Side-chain chemistry at an antibody interface with a Rieske domain protein

The site on this Rieske domain-containing protein from Mucilaginibacter mixes acidic, basic and nonpolar residues, mostly across strands and loops. A binder must cover that surface while compensating the polar groups it strips of water. The structures here are predictions, and every outcome is computed from their interfaces rather than measured.

Target sequence: MAWYKVADAANLSTSFLMKVTAGGKQLCLVKADEKLYAVSATCPHAGADLSKGRCEEGKLVCPFHRYKYNLSTGRGDLGQNDFIRTYAVEQRDDGIYVEIKSFFENFRNRF

Starting antibody Fv: VH: EVQLVESGGGLVQPGRSLRLSCAASGFTFLGGRMHWVRQVPGKGLEWVSGISSDSSKIGYVKSVKGRFTISRDNAKNSLYLQMNSLRAEDTALYYCVKTILFTNYGHYFHSWGQGTLVTVSS VL: DIQMTQSPSTLSASVGDRVTITCRASQSISGYLAWYQQKPGKAPKFLIYKTSSLYRGTPSRFSGSGDGTEFSLTISSLQPDDFATYYCLENDDIYYTFGQGTKVEIK

Numbering is sequential along each chain. Antibody residues are marked HC (heavy chain) or LC (light chain); unmarked residues belong to the target. Each variant is built on and compared with the running best, initially the starting Fv.

1. HC p.Phe27Leu is predicted to be neutral and is not kept. This CDR-H1 side chain merely grazes the target, at Asp93 before and Ala9 after, which suggests that little depends on it.

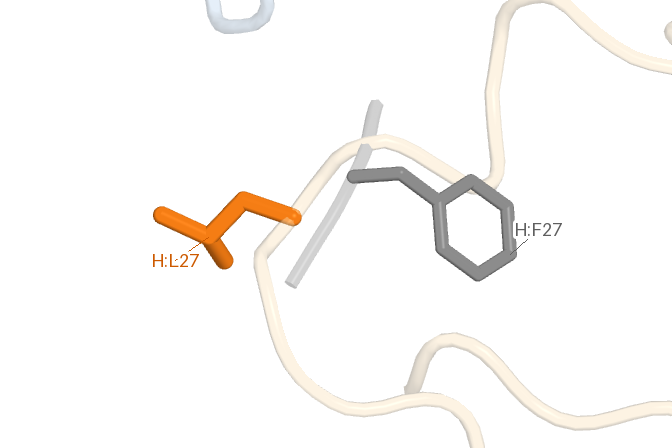
HC p.Phe27Leu, with the old binder laid onto the new pose and no target residue near enough to draw; close-ups show old side chains gray, new ones orange and target residues blue. In every panel, a dashed line is a polar contact in that particular model; the text counts only contacts that most of the models share.

2. HC p.Gly31Asp + p.Leu101Tyr underperforms in silico and is dropped. Originally, the HC Gly31 backbone hydrogen-bonds to Lys31, while HC Leu101 in CDR-H3 rests against Lys35 and Leu36 and pairs backbones with Gln91. The variant cannot be placed reliably; either larger side chain might crowd the interface.

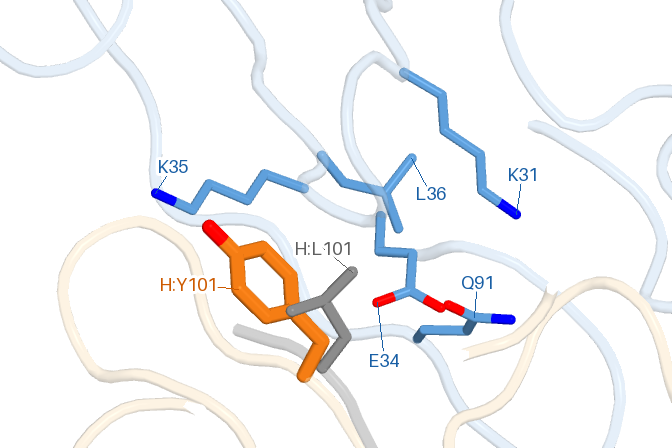
HC p.Leu101Tyr with Lys31, Glu34, Lys35, Leu36 and Gln91.

3. With HC p.Leu101Ile + p.Tyr105Asn, the modelled interface improves, and both swaps are carried forward. HC Ile101 keeps the backbone bond to Gln91 and shifts its packing onto that residue. HC Asn105 lies against Lys35 and hydrogen-bonds to the Leu36 backbone, whereas tyrosine had no stable contact. HC Asn104 loses Ser72. Neither swap can be credited alone.

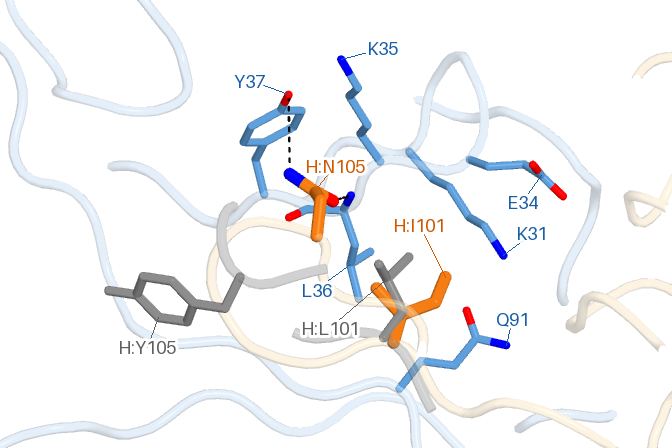
HC p.Leu101Ile + p.Tyr105Asn with Lys35, Leu36, Tyr37 and Gln91.

4. HC p.Gly32Tyr is predicted to stabilize the complex and joins the running best. Glycine made no lasting contact from this CDR-H1 position. Tyrosine packs against Gln91 and Arg92 and hydrogen-bonds to the backbone of Arg92 and Asp93, apparently filling vacant space with a ring whose hydroxyl finds partners.

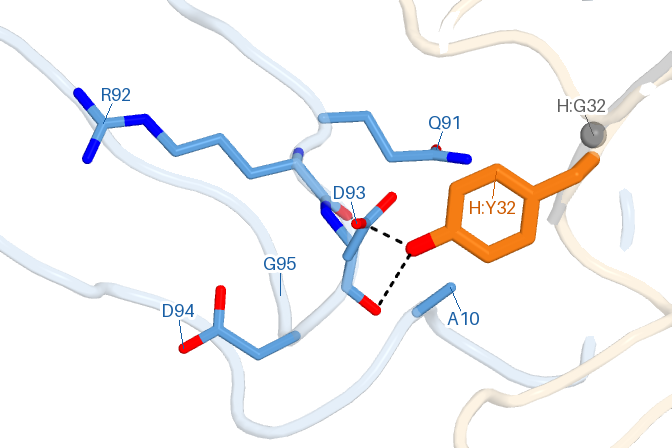
HC p.Gly32Tyr with Gln91, Arg92 and Asp93.

5. Computed binding goes down sharply with HC p.Ser52Val + p.Ile101Pro, which is discarded. HC position 52 in CDR-H2 still only brushes Glu34, and proline preserves isoleucine's contacts with Gln91. However, CDR-H1 loses contacts with Leu12, Thr14 and Lys31. Either swap might displace that loop indirectly.

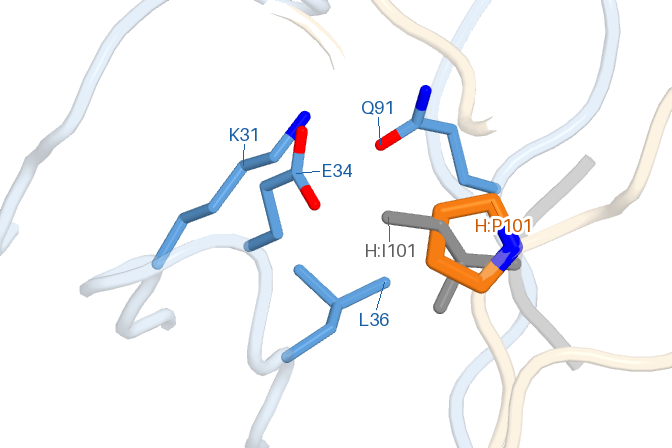
HC p.Ile101Pro with Lys31, Glu34, Leu36 and Gln91.

6. HC p.Tyr32Arg is predicted to be deleterious, so tyrosine stays. Arginine gains a salt bridge to Asp93 but gives up packing on Arg92 and the bond to the Asp93 backbone; HC Ser53 also loses a hydrogen bond to Glu34. The ring's fit seems worth more than the added charge pair.

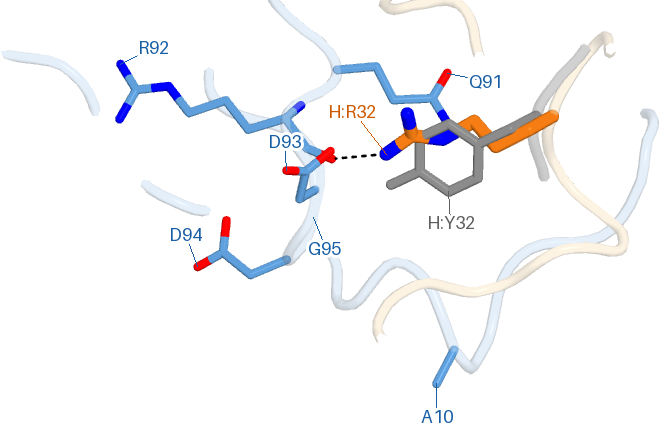
HC p.Tyr32Arg with Gln91, Arg92 and Asp93.

7. The modelled interface deteriorates with HC p.Lys98His + p.Thr103Ser, and neither CDR-H3 swap is retained. Histidine reduces the lysine's salt bridge with Asp93 to a hydrogen bond. Serine bonds to the Val89 backbone but lacks threonine's packing on Ala88. Losing either the charge or the methyl group could be responsible.

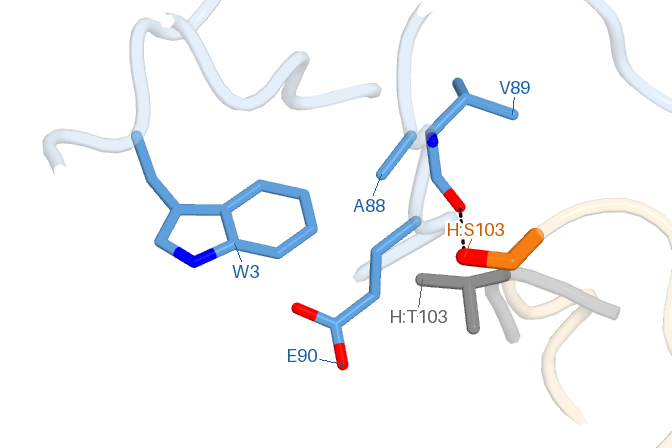
HC p.Thr103Ser with Trp3, Ala88, Val89 and Glu90.

8. HC p.Thr28Asp + p.Phe102Tyr underperforms in silico and is set aside. In CDR-H1, aspartate trades packing on Leu12 for a hydrogen bond to the Asn11 backbone. In CDR-H3, tyrosine still lies against Glu90 and adds a hydrogen bond to it. These bonds may not repay the cost of desolvating the new polar groups.

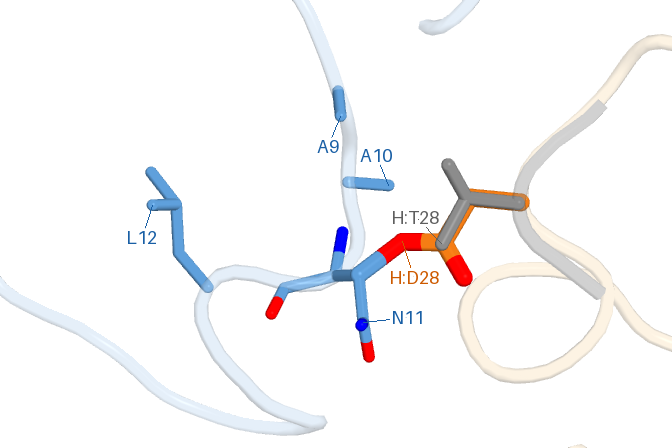
HC p.Thr28Asp with Ala9, Ala10, Asn11 and Leu12.

9. HC p.Thr28Ala leaves computed binding essentially unchanged, and threonine remains. Alanine preserves the contact with Leu12 and also touches Ala9, so a small nonpolar group appears sufficient here.

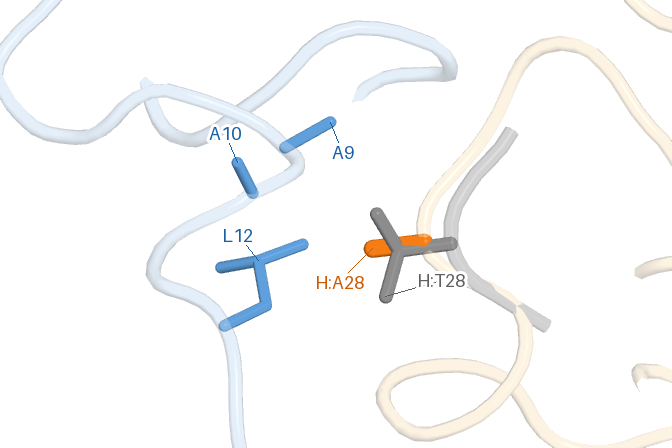
HC p.Thr28Ala with Ala9, Ala10 and Leu12.

10. LC p.Tyr55Glu strongly outperforms the running best in silico and replaces it. The CDR-L2 tyrosine had no consistent partner, whereas glutamate forms a salt bridge with Arg92, against which HC Phe102 now also packs. The acid may additionally ease repulsion between Arg92 and nearby LC Arg56.

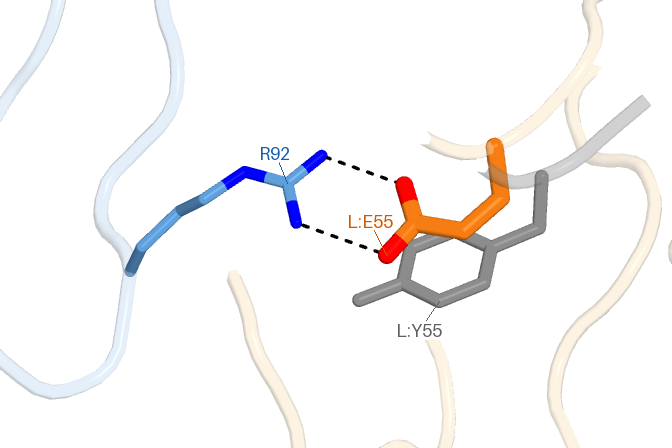
LC p.Tyr55Glu with Arg92.

11. HC p.Lys57Asp is predicted to destabilize the complex severely and is rejected. The CDR-H2 lysine only skims Asp33, and aspartate holds no contact. So slight a contact hardly explains the loss, although longer-range repulsion from Asp33 and Glu34 is plausible.

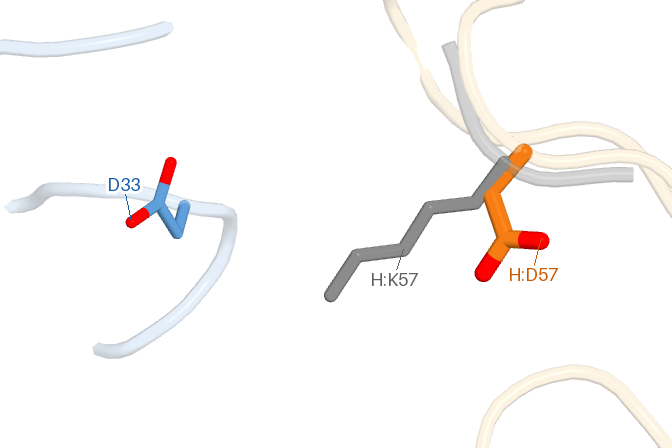
HC p.Lys57Asp with Asp33.

12. With LC p.Arg56Gln, computed binding goes down steeply, so arginine is kept. This CDR-L2 arginine forms a salt bridge with Glu90 and packs against Arg92 despite their like charges. Glutamine loses the bridge and scarcely reaches Arg92, while CDR-H3 contacts with Leu36 and Val89 rearrange. The bridge and packing seem to outweigh the repulsion.

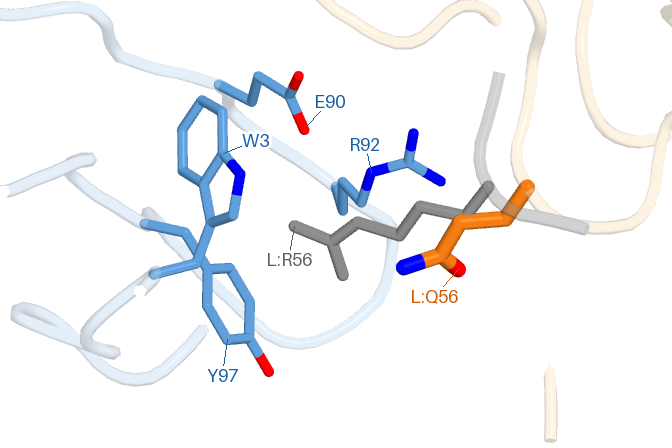
LC p.Arg56Gln with Trp3, Glu90, Arg92 and Tyr97.

13. HC p.Ser111Thr is predicted to be neutral and is not adopted. Both residues make only marginal contact with Asp93 from the end of CDR-H3, so the extra methyl probably has little to engage.

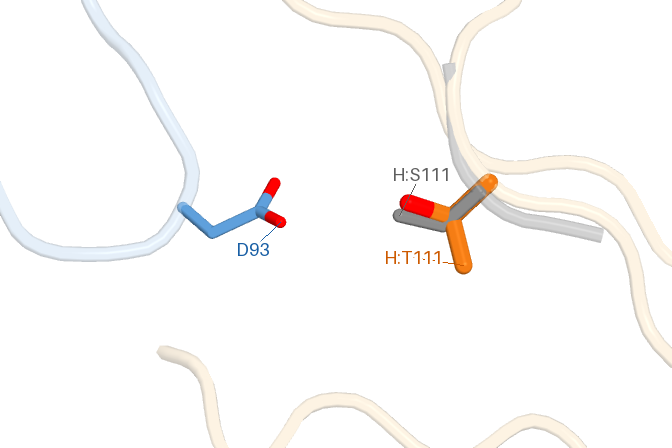
HC p.Ser111Thr with Asp93.

14. The modelled interface deteriorates markedly with HC p.Asn104Thr, which is dropped. In the running best, this CDR-H3 asparagine pairs backbones with Leu36 and both packs against and hydrogen-bonds to Tyr37. Threonine sustains none of this, and HC Ile101 loses Leu36. The shorter, branched side chain may neither reach Tyr37 nor support the loop's shape.

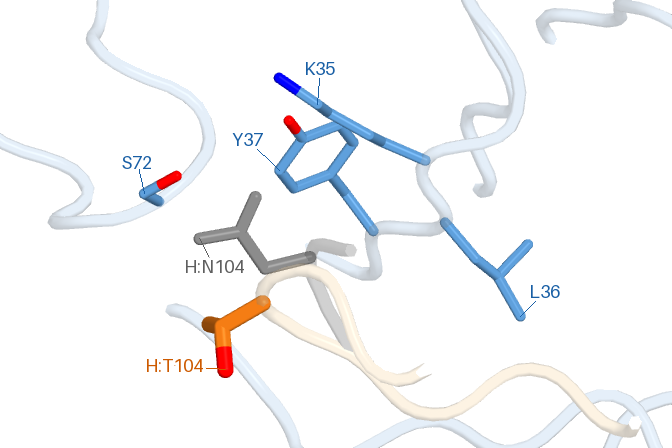
HC p.Asn104Thr with Lys35, Leu36, Tyr37 and Ser72.

15. LC p.Arg56Glu is predicted to be highly deleterious and is discarded. Glutamate might in principle pair with Arg92, but it forms no stable contact, and the arginine's bridge to Glu90 and packing on Arg92 disappear. Since glutamine also fares badly, losing arginine probably matters apart from any repulsion by Glu90.

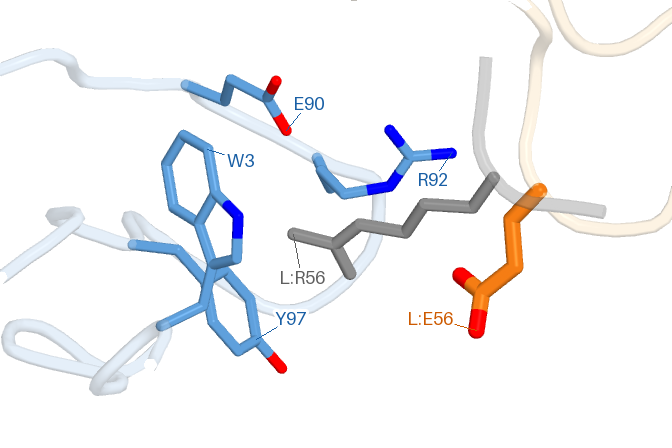
LC p.Arg56Glu with Trp3, Glu90, Arg92 and Tyr97.

16. HC p.Asn105Asp + LC p.Glu55Arg greatly underperforms in silico and is not kept. Aspartate lies against Lys35 as asparagine did, without forming a salt bridge. LC Arg55 forfeits the bridge to Arg92, and HC Tyr32 stops packing on that residue. The charge reversal is the likelier cause, although this variant does not isolate it.

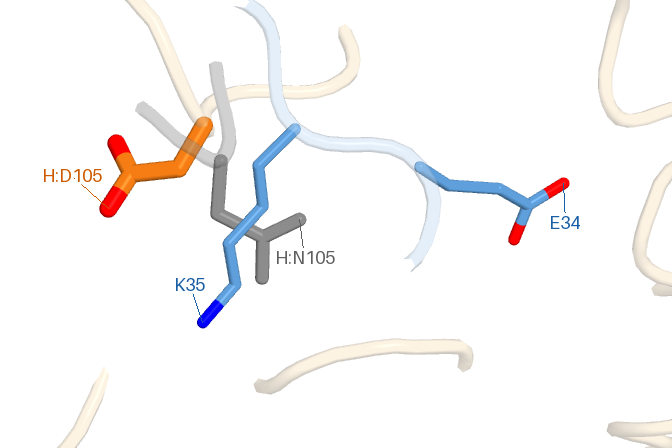
HC p.Asn105Asp with Glu34 and Lys35.

17. HC p.Phe102Tyr, now alone, is predicted to destabilize the complex, so phenylalanine stays. Tyrosine keeps the packing on Glu90 but loses Arg92, and HC Ile101 and HC Asn104 both release Leu36. Consistent with variant 8, the hydroxyl appears poorly accommodated even beside charged residues.

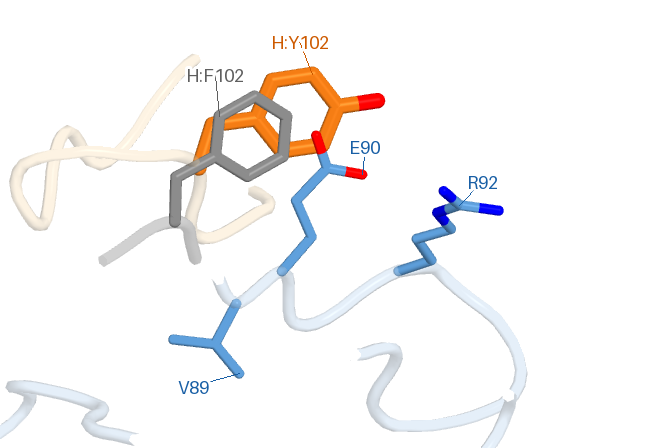
HC p.Phe102Tyr with Val89, Glu90 and Arg92.

The overall best is variant 10, carrying HC p.Gly32Tyr + p.Leu101Ile + p.Tyr105Asn + LC p.Tyr55Glu. It far outperforms the starting Fv in silico, and its interface is predicted with confidence.

Final sequence: VH: EVQLVESGGGLVQPGRSLRLSCAASGFTFLGYRMHWVRQVPGKGLEWVSGISSDSSKIGYVKSVKGRFTISRDNAKNSLYLQMNSLRAEDTALYYCVKTIIFTNNGHYFHSWGQGTLVTVSS VL: DIQMTQSPSTLSASVGDRVTITCRASQSISGYLAWYQQKPGKAPKFLIYKTSSLERGTPSRFSGSGDGTEFSLTISSLQPDDFATYYCLENDDIYYTFGQGTKVEIK

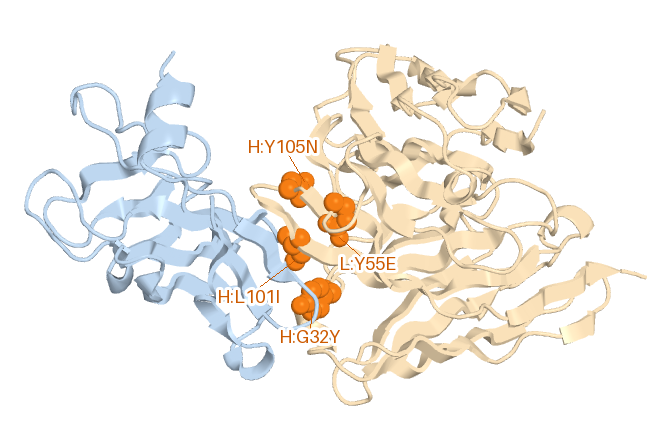
The final complex, with the target pale blue, the binder pale orange and side chains that differ from the start as orange spheres.

Against this target, the predictions favor complementary charges along Glu90 to Asp93: LC Arg56 for Glu90, LC Glu55 for Arg92 and, less certainly, HC Lys98 for Asp93. They also favor aromatic packing on this stretch, from tyrosine at HC 32 and phenylalanine at HC 102. CDR-H3 supplies backbone bonds to Gln91, Val89 and Leu36 through HC Ile101, HC Thr103 and HC Asn104, whose amide side chain suits Tyr37. HC Asn105 covers Lys35, though its benefit is not separated from that of HC Ile101. Glu34 is held by HC Arg33, HC Ser53 and HC His107, which were never varied.

The models disfavor removing the LC 56 arginine, placing an acid at HC 57, shortening HC 104 to threonine, putting arginine at HC 32 and adding a hydroxyl at HC 102. Modest swaps at HC 27, 28 and 111 are tolerated without predicted gain. Each predicted improvement includes a position that had no stable contact and acquires one, whereas an extra polar bond made at the expense of existing packing tends not to pay.